The starting design is an antibody Fv, with heavy (HC) and light (LC) variable domains, directed at a bacterial MalT-like TPR region domain-containing protein.

Target sequence: MAYGTLLRGWAIAAQGEGAEGIAQVRQGVVAHQATGAELHVPYFLSLLAEAYGEVGQPEEGLTLLVEALDRVNKTEERNWEAELHRRKGELLLIQQGQKVREAEECFRKALDTARRQQAKSLELRAAMSLSRLWQQQGKQEEAHQLLAEIYGWFTEGFDTADLKEAKVLLEELA

Starting design: VH: EVQLVESGGGLVQPGGSLRLSCAASEFTFSKDFISWVRQAPGKGLEWVSVINPYGGTYYADSVKGRFTISRDNSKNTLYLQMNSLRAEDTGVYYCARELLNRFDYWGQGTLVTVSS VL: DIQMTQSPSSLSASVGDRVTITCQASQDIEDYLNWYQQKPGKAPKLLIFDADRLHTGVPSRFSASGSGTDFTFTISSLQPEDIATYYCHQGYSSFMTFGQGTRLEIK

Backbone model:
Amino acid sequence: MAYGTLLRGWAIAAQGEGAEGIAQVRQGVVAHQATGAELHVPYFLSLLAEAYGEVGQPEEGLTLLVEALDRVNKTEERNWEAELHRRKGELLLIQQGQKVREAEECFRKALDTARRQQAKSLELRAAMSLSRLWQQQGKQEEAHQLLAEIYGWFTEGFDTADLKEAKVLLEELA
Amino acid sequence: EVQLVESGGGLVQPGGSLRLSCAASEFTFSKDFISWVRQAPGKGLEWVSVINPYGGTYYADSVKGRFTISRDNSKNTLYLQMNSLRAEDTGVYYCARELLNRFDYWGQGTLVTVSS
Amino acid sequence: DIQMTQSPSSLSASVGDRVTITCQASQDIEDYLNWYQQKPGKAPKLLIFDADRLHTGVPSRFSASGSGTDFTFTISSLQPEDIATYYCHQGYSSFMTFGQGTRLEIK
């Protein structure tokens, strides 16, 4: 029940039904914690933070990501640490008064963390975030080189959203 | 070629209302921060308001509660609803695209005059 | 609010002169400092961003430097078309602010 509510809430937020989606993700997190389970809490906080970003409320999302990273450090459950850093960087770029250098640092941490863990999907996401930022900074050739190297690692899964987005971005960078 | 075109400026009495529009011709606002920046006659530039790609809005303290920024992505149009206008709101109002904390494209501006 | 103070407020110079304008922030803004040119009757135009990076299409006679609180803008050889008011602008905080402007005229 808790995972189903969480996944529905995230999907609702991604489709532009943000307030309902946030409420459902919160309900799912509460239900998950009520079972006494602490497993995956950082991941669920990341989903909620993403939902806040989707409704233009990055400050609330950043607060949740601080909590999520604190939990990662306390529990040593690091499977999603790369995505937490990546999402933090994305929310810093949605704020008015964008913290561009801090966001880039977050994306580099995400990339480095995913590489050490050999988490190829998370490495691709981190590379895309960094490449989009570099494109906006006029560093188009560096962005293309990074993303092309990582994209070229994949031999399957090209119908997935991440690999489709990566291909589009590579074409924009060429 | 990116173009931003403002409209809706004019003469209005103190306490009145006016709605400004900004239309884009070559790109969509859905991925961009878009701001209003104003300039009183003979004075410098003042940031007024911004809308982010996800609909979040921010306002200068001088206009908070009186002005509302919005957009219609289907029409590629940004709006500024200005209520309870004051003489100090007089000036040229520009819309501008914000890229990483800088304004890289500006419209031509539209004049708002608030006078008794 | 972060106050941006430009010097000088106005300046007259001859064609070919080196022109320098300074901008001081009331607090550390790292390198989130931009420079704009506004010609009479026209909208502002971005010249330099992130303290020292030249925007696309801007002539190489324009340059800038600085970080923290003290920033400098330079025209290496003034041209007649450079008559304008120049503004610095901090993009560091949620409430963006501009300097009061520097009006540049040709003698």
């Amino acid at each position: 029940m808790a995972y189903g509510t969480l996944l529905r809430g995230w999907a609702i937020a991604a489709q532009g039904e943000g307030a309902e989606g946030i409420a459902q993700v919160r309900q799912g997190v509460v239900a998950h914690q009520a079972t006494g389970a602490e497993l995956h809490v950082p991941y669920f906080l990341s989903l909620l933070a993403e939902a806040y970003g989707e409704v233009g409320q990055p400050e609330e999302g950043l607060t949740l990501l601080v909590e999520a990273l604190d939990r990662v450090n306390k529990t040593e459950e690091r499977n999603w640490e790369a995505e937490l850093h990546r999402r933090k960087g994305e929310l810093l770029l949605i704020q008015q008064g964008q913290k561009v250098r801090e966001a880039e640092e977050c994306f580099r941490k995400a990339l480095d963390t995913a590489r050490r863990q050999q988490a190829k999907s998370l490495e691709l996401r981190a590379a895309m975030s960094l490449s989009r930022l570099w494109q906006q900074q006029g560093k188009q050739e560096e962005a293309h080189q990074l993303l092309a190297e990582i994209y070229g690692w994949f031999t399957e899964g090209f119908d997935t959203a991440d690999l489709k987005e990566a291909k589009v971005l590579l074409e924009e960078l060429a | 070629e990116v173009q931003l075109v403002e409209s809706g400026g004019g003469l209005v009495q103190p306490g009145g209302s006016l709605r400004l529009s900004c239309a884009a011709s070559e790109f969509t606002f859905s991925k961009d921060f878009i701001s209003w920046v104003r300039q009183a006659p003979g004075k410098g530039l003042e940031w007024v308001s911004v809308i982010n790609p996800y609909g979040g809005t921010y306002y200068a303290d001088s206009v908070k509660g009186r002005f509302t920024i919005s957009r219609d992505n289907s029409k590629n149009t940004l709006y500024l609803q200005m209520n309870s206008l004051r003489a100090e709101d007089t000036g040229v109002y520009y819309c501008a695209r914000e890229l990483l904390n800088r304004f890289d494209y500006w419209g031509q501006g539209t004049l708002v005059t608030v006078s008794s | 609010d972060i106050q941006m103070t430009q010097s000088p407020s106005s300046l007259s110079a001859s064609v070919g002169d080196r022109v320098t304008i300074t901008c001081q922030a009331s607090q550390d803004i790292e390198d989130y400092l931009n420079w704009y040119q506004q010609k009479p009757g026209k909208a502002p135009k971005l010249l330099i961003f992130d303290a020292d990076r030249l925007h696309t299409g801007v002539p190489s006679r324009f340059s800038a430097s600085g970080s923290g609180t003290d920033f400098t803008f330079t025209i290496s050889s003034l041209q007649p078309e450079d008559i304008a008011t120049y503004y610095c602008h901090q993009g560091y905080s949620s409430f963006m602010t501009f300097g009061q402007g520097t009006r540049l005229e040709i003698k």

All outcomes here are predicted from models of the two proteins together, and neither structures nor binding are measured. Numbering is sequential along each chain, and residues without HC or LC belong to the target.

The Fv sits over the loop from Gln95 to Lys99 and its neighboring helices. HC Phe33, HC Val50 and HC Asn101 rest against the loop, while HC Leu100 meets Val100, Leu133 and Gln136. To one side, CDR-H2 reaches Glu54 and Glu59; to the other, LC Asp31 forms a salt bridge with Arg101. Each mutant is compared with the parent sequence, the best design up to that point.

## LC position 94

What does LC Ser94→Tyr do in CDR-L3, where the serine hydrogen-bonds to the backbone of Gln96? The mutant comes out behind in the prediction. The tyrosine lies against Gln96 without that bond, and a bulky ring may be a poor fit beside this polar loop.

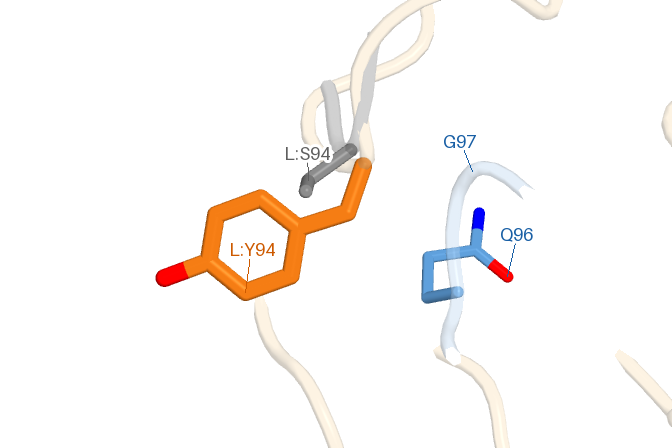
LC Ser94→Tyr near Gln96 and Gly97, with the old side chain gray, the new one orange and target residues blue. Throughout, dashed lines are the polar contacts of just the one model drawn; a bond that most other predictions lack is treated as absent in the text.

## HC 56 and LC 94

How does HC Gly56→Glu fare together with LC Ser94→Val? The glycine only grazes target Gly56, and the serine bonds to the Gln96 backbone. Computed binding goes down sharply. No reliable pose emerges, so there are no new contacts to read, and neither substitution can be singled out.

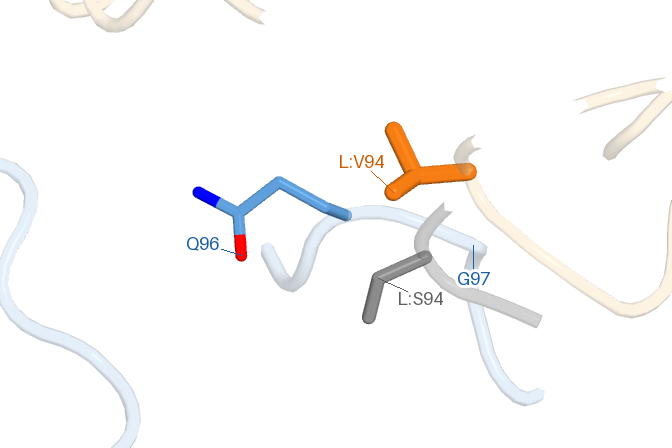
LC Ser94→Val near Gln96 and Gly97.

## HC position 100

What follows from HC Leu100→Thr in CDR-H3? The leucine nestles against Val100, Leu133 and Gln136, and its backbone hydrogen-bonds to Gln98. The substitution is predicted to destabilize the complex severely, and the mutant cannot be placed with confidence. Threonine is shorter and more polar, so it probably fails to cover this partly hydrophobic patch.

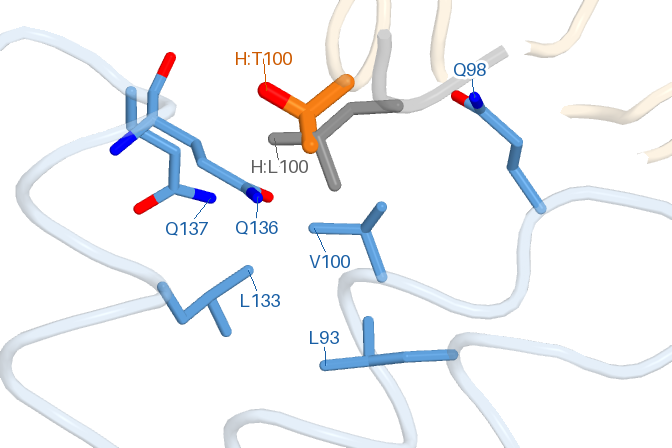
HC Leu100→Thr among Leu93, Gln98, Val100, Leu133, Gln136 and Gln137.

## HC position 102

What is the effect of HC Arg102→Ser, given that the arginine just brushes Gln136? This mutant falls far behind in the prediction, with no dependable binding pose. So faint a contact does not explain the loss. The arginine may instead help hold CDR-H3 in shape.

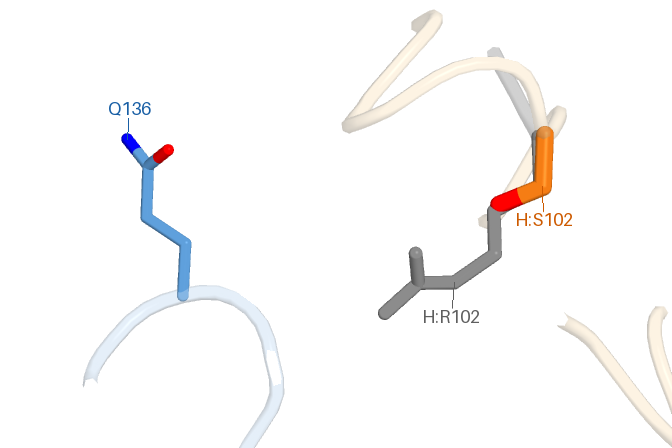
HC Arg102→Ser near Gln136.

## LC 91 and 94

What happens when LC Gly91→Val joins LC Ser94→Lys? The glycine skims Gly97, while the serine has its bond to the Gln96 backbone. Computed binding goes up, and both substitutions enter the parent sequence.

The valine still only skims Gly97, and the lysine lies against Gln96 without the hydrogen bond, so that bond appears dispensable. HC Leu100 gains contact with Gln137, while LC Asp31 loses its packing on Arg101 and LC Arg53 its bond to the Gln137 backbone. Valine might firm up CDR-L3, and lysine might suit the acidic Glu59 nearby, but their contributions cannot be separated.

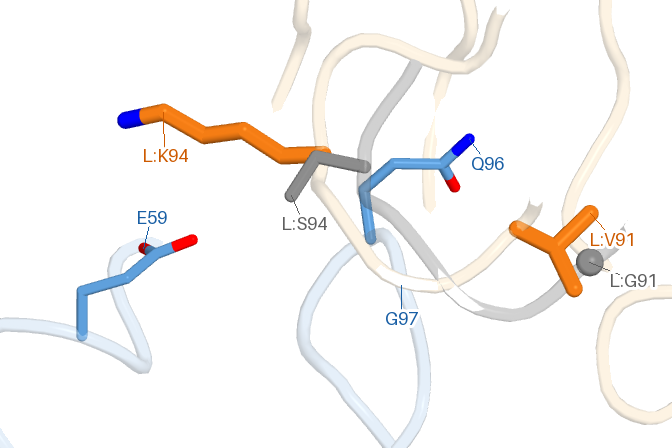
LC Gly91→Val and LC Ser94→Lys with Glu59, Gln96 and Gly97.

## HC position 99

How does the complex respond to HC Leu99→Ile, where the leucine leans on Gln136? Computed binding is essentially unchanged, and the parent sequence stays. Isoleucine makes only glancing contact with Gln98 and Gln136, which suggests that close packing here matters little between these similar side chains.

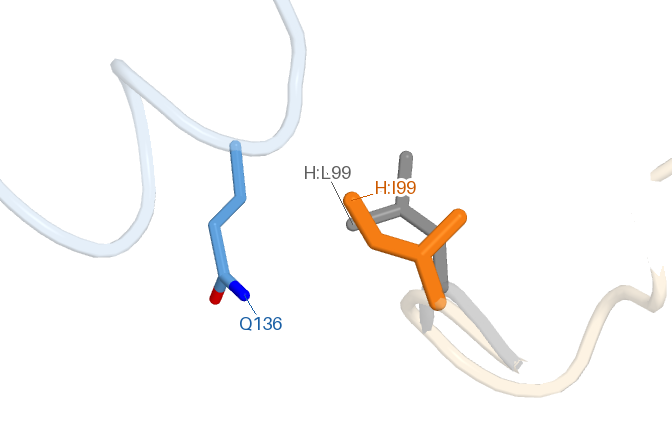
HC Leu99→Ile beside Gln136.

## HC position 101

What does HC Asn101→Asp bring? The asparagine rests on Gln98 and hydrogen-bonds to it, both from its own backbone and to the target's. The prediction puts the mutant far behind. Aspartate keeps these interactions and also meets Gly97, so the contacts do not account for the result. One possibility is that a charge is costly to bury against this loop.

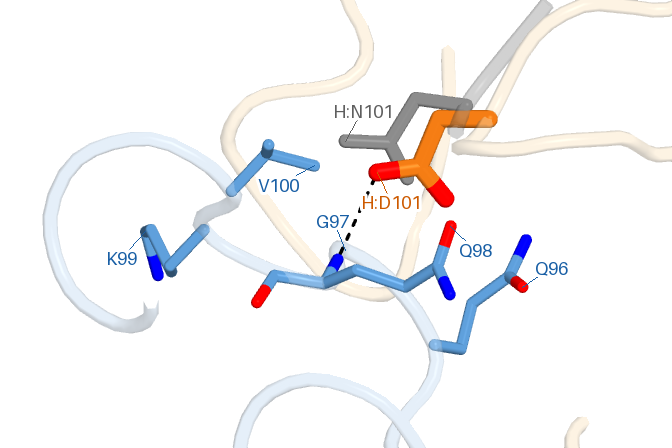
HC Asn101→Asp against the stretch from Gln96 to Val100.

## Another residue at HC 101

And what of HC Asn101→Arg, replacing the same Gln98-bonded asparagine? Computed binding drops steeply. Arginine packs against Gly97 and Gln98 and keeps the bond from its own backbone, but loses the one to the target's backbone. HC Phe33, HC Val50 and HC Tyr58 each lose packing. LC Lys94 gains a backbone bond to Gln96, while LC Arg53 nears the like-charged Lys139. With both charges faring poorly, the site seems to prefer a compact, neutral amide.

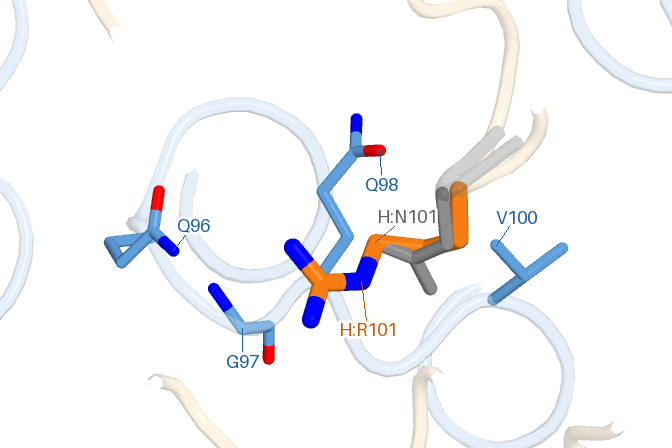
HC Asn101→Arg with Gln96, Gly97, Gln98 and Val100.

## LC position 93

What comes of LC Ser93→Gly, where the serine hardly reaches Gly97? The mutant is about level in the prediction and is not carried forward. Glycine is just as peripheral, although LC Lys94 stops packing against Gln96. The serine side chain probably contributes little.

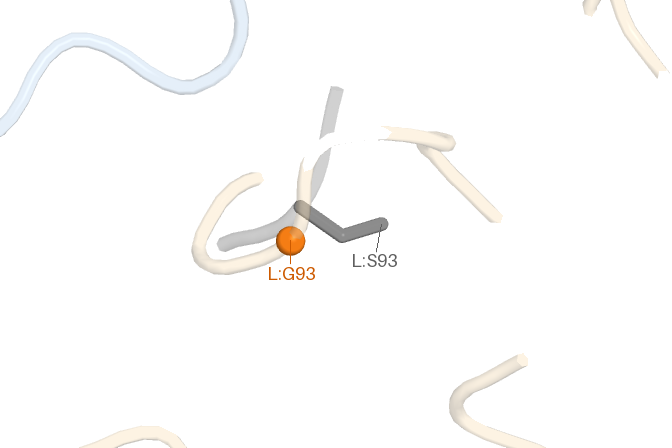
LC Ser93→Gly, with no target residue close enough to show.

## HC 56 and 98

How do HC Gly56→Asn and HC Glu98→Asp work as a pair? The glycine grazes target Gly56, and the glutamate lightly touches Gln96 and Gln98. Together they are predicted to destabilize the complex.

The asparagine packs against target Gly56 and bonds to its backbone, while the aspartate grazes only Gln98. HC Tyr54 gains contact with Gly53, and HC Arg102 bonds to the Gln136 backbone. However, packing is lost between HC Tyr58 and Glu59, HC Leu100 and Gln137, and LC Tyr92 and Lys99, and LC Arg53 approaches Lys139. These costs may outweigh the new bonds, and either substitution could be responsible.

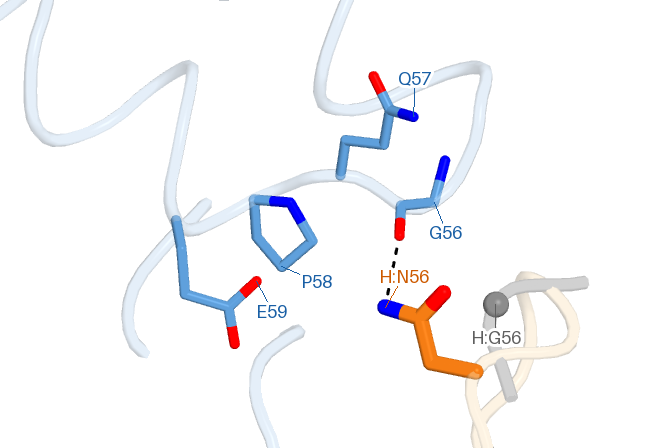
HC Gly56→Asn near target Gly56, Gln57, Pro58 and Glu59.

## HC 52 and 56

What results from HC Asn52→Pro with HC Gly56→Tyr? Both original residues lightly touch target Gly56, and the asparagine also brushes Ile94. Computed binding goes down by a wide margin.

Proline makes no lasting contact, and tyrosine only skims Val55, Gly56 and Gln57. HC Tyr54 loses Glu54, and HC Tyr58 loses its bond and packing with Glu59, which now pairs with LC Lys94. LC Arg53 again nears Lys139. Either a rigid proline or the loss of a flexible glycine could distort CDR-H2.

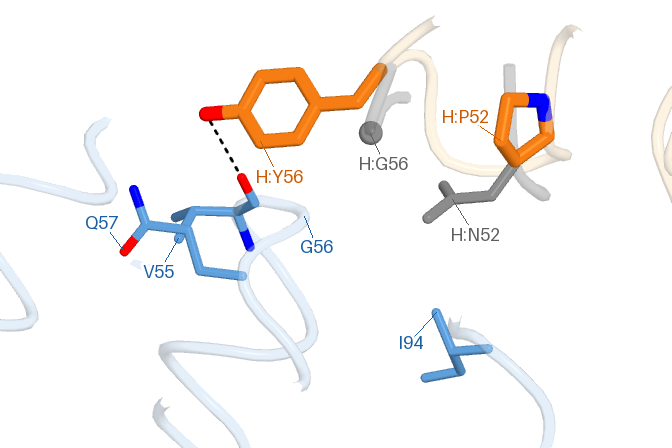
HC Asn52→Pro and HC Gly56→Tyr with target Val55, Gly56, Gln57 and Ile94.

## HC 58 and 99

Where does HC Tyr58→Gln with HC Leu99→Trp lead? The tyrosine hydrogen-bonds to Glu59 and lies against both Glu59 and Gln96, while the leucine contacts Gln136. The pair comes out far behind in the prediction, and no trustworthy pose is found. Losing the tyrosine's ring, crowding CDR-H3 with tryptophan, or both could be the cause.

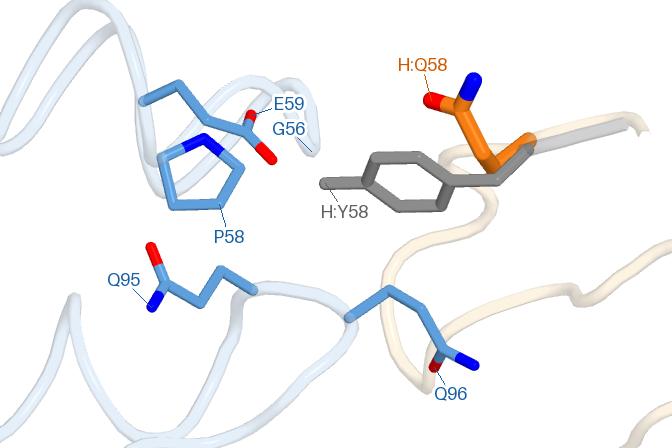
HC Tyr58→Gln laid onto the parent's pose, near target Gly56, Pro58, Glu59, Gln95 and Gln96.

## HC position 54

What changes with HC Tyr54→Lys, where the ring rests on Glu54 and Ile94? The substitution is predicted to stabilize the complex and joins the parent sequence. Lysine keeps both contacts and adds a salt bridge to Glu54. Its hydrocarbon stem likely stands in for the ring while its charged tip complements the acid.

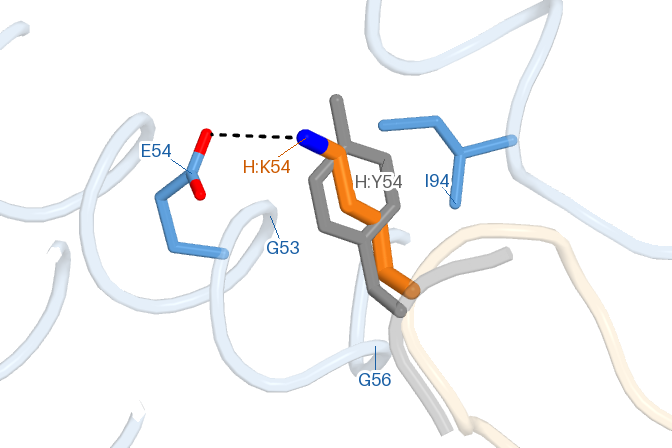
HC Tyr54→Lys with target Gly53, Glu54, Gly56 and Ile94.

## Another residue at LC 93

What does LC Ser93→Asp do, with the serine only at the fringe of Gln96 and Gly97? The mutant comes out ahead in the prediction and is kept. Aspartate touches these residues just as lightly, so direct contacts offer no explanation. Since glycine makes little difference here, the charge may be what matters, perhaps through longer-range attraction to Lys99 and Arg101.

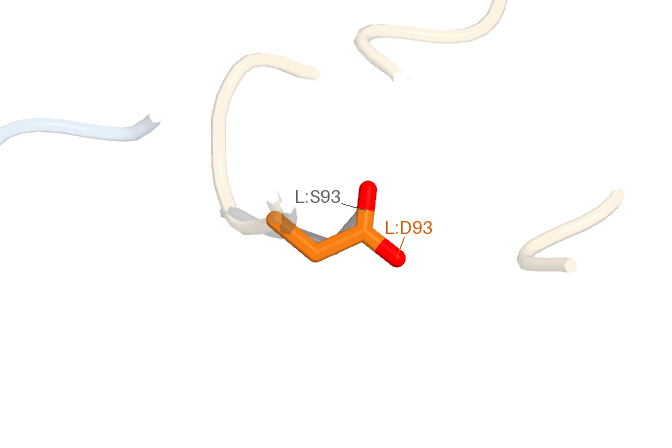
LC Ser93→Asp, with no target residue near enough to be drawn.

## What this target wants

The best design carries HC Tyr54→Lys, LC Gly91→Val, LC Ser93→Asp and LC Ser94→Lys. Its computed binding is far above that of the start, and its interface is modeled with confidence.

Final design: VH: EVQLVESGGGLVQPGGSLRLSCAASEFTFSKDFISWVRQAPGKGLEWVSVINPKGGTYYADSVKGRFTISRDNSKNTLYLQMNSLRAEDTGVYYCARELLNRFDYWGQGTLVTVSS VL: DIQMTQSPSSLSASVGDRVTITCQASQDIEDYLNWYQQKPGKAPKLLIFDADRLHTGVPSRFSASGSGTDFTFTISSLQPEDIATYYCHQVYDKFMTFGQGTRLEIK

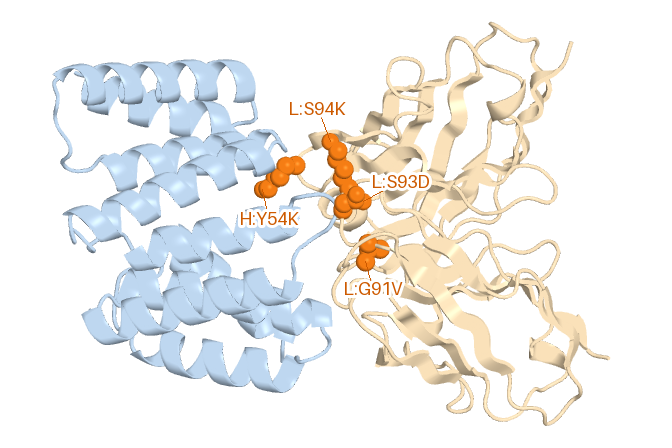
The whole final complex, with the target pale blue, the binder pale orange and side chains that differ from the start as orange spheres.

At the center, the predictions favor hydrophobic leucine at HC 100, covering Val100, Leu133, Gln136 and Gln137, and neutral asparagine at HC 101, bonded to Gln98. HC Phe33, HC Val50, LC Tyr32 and LC Tyr92 line the loop and its edges, although none is varied here.

On the flanks, they favor complementary charge. HC Lys54 pairs with Glu54, and LC Glu30 and LC Asp31 pair with Arg101, while HC Tyr58 bonds to Glu59. In CDR-L3 they favor aspartate at LC 93, and valine at LC 91 together with lysine at LC 94. HC 99 accepts leucine or isoleucine.

The predictions disfavor threonine at HC 100, aspartate or arginine at HC 101, serine in place of HC Arg102, and tyrosine at LC 94. They also suggest keeping HC Gly56, HC Asn52, HC Tyr58 and HC Glu98, with less certainty, because each is changed only alongside another substitution.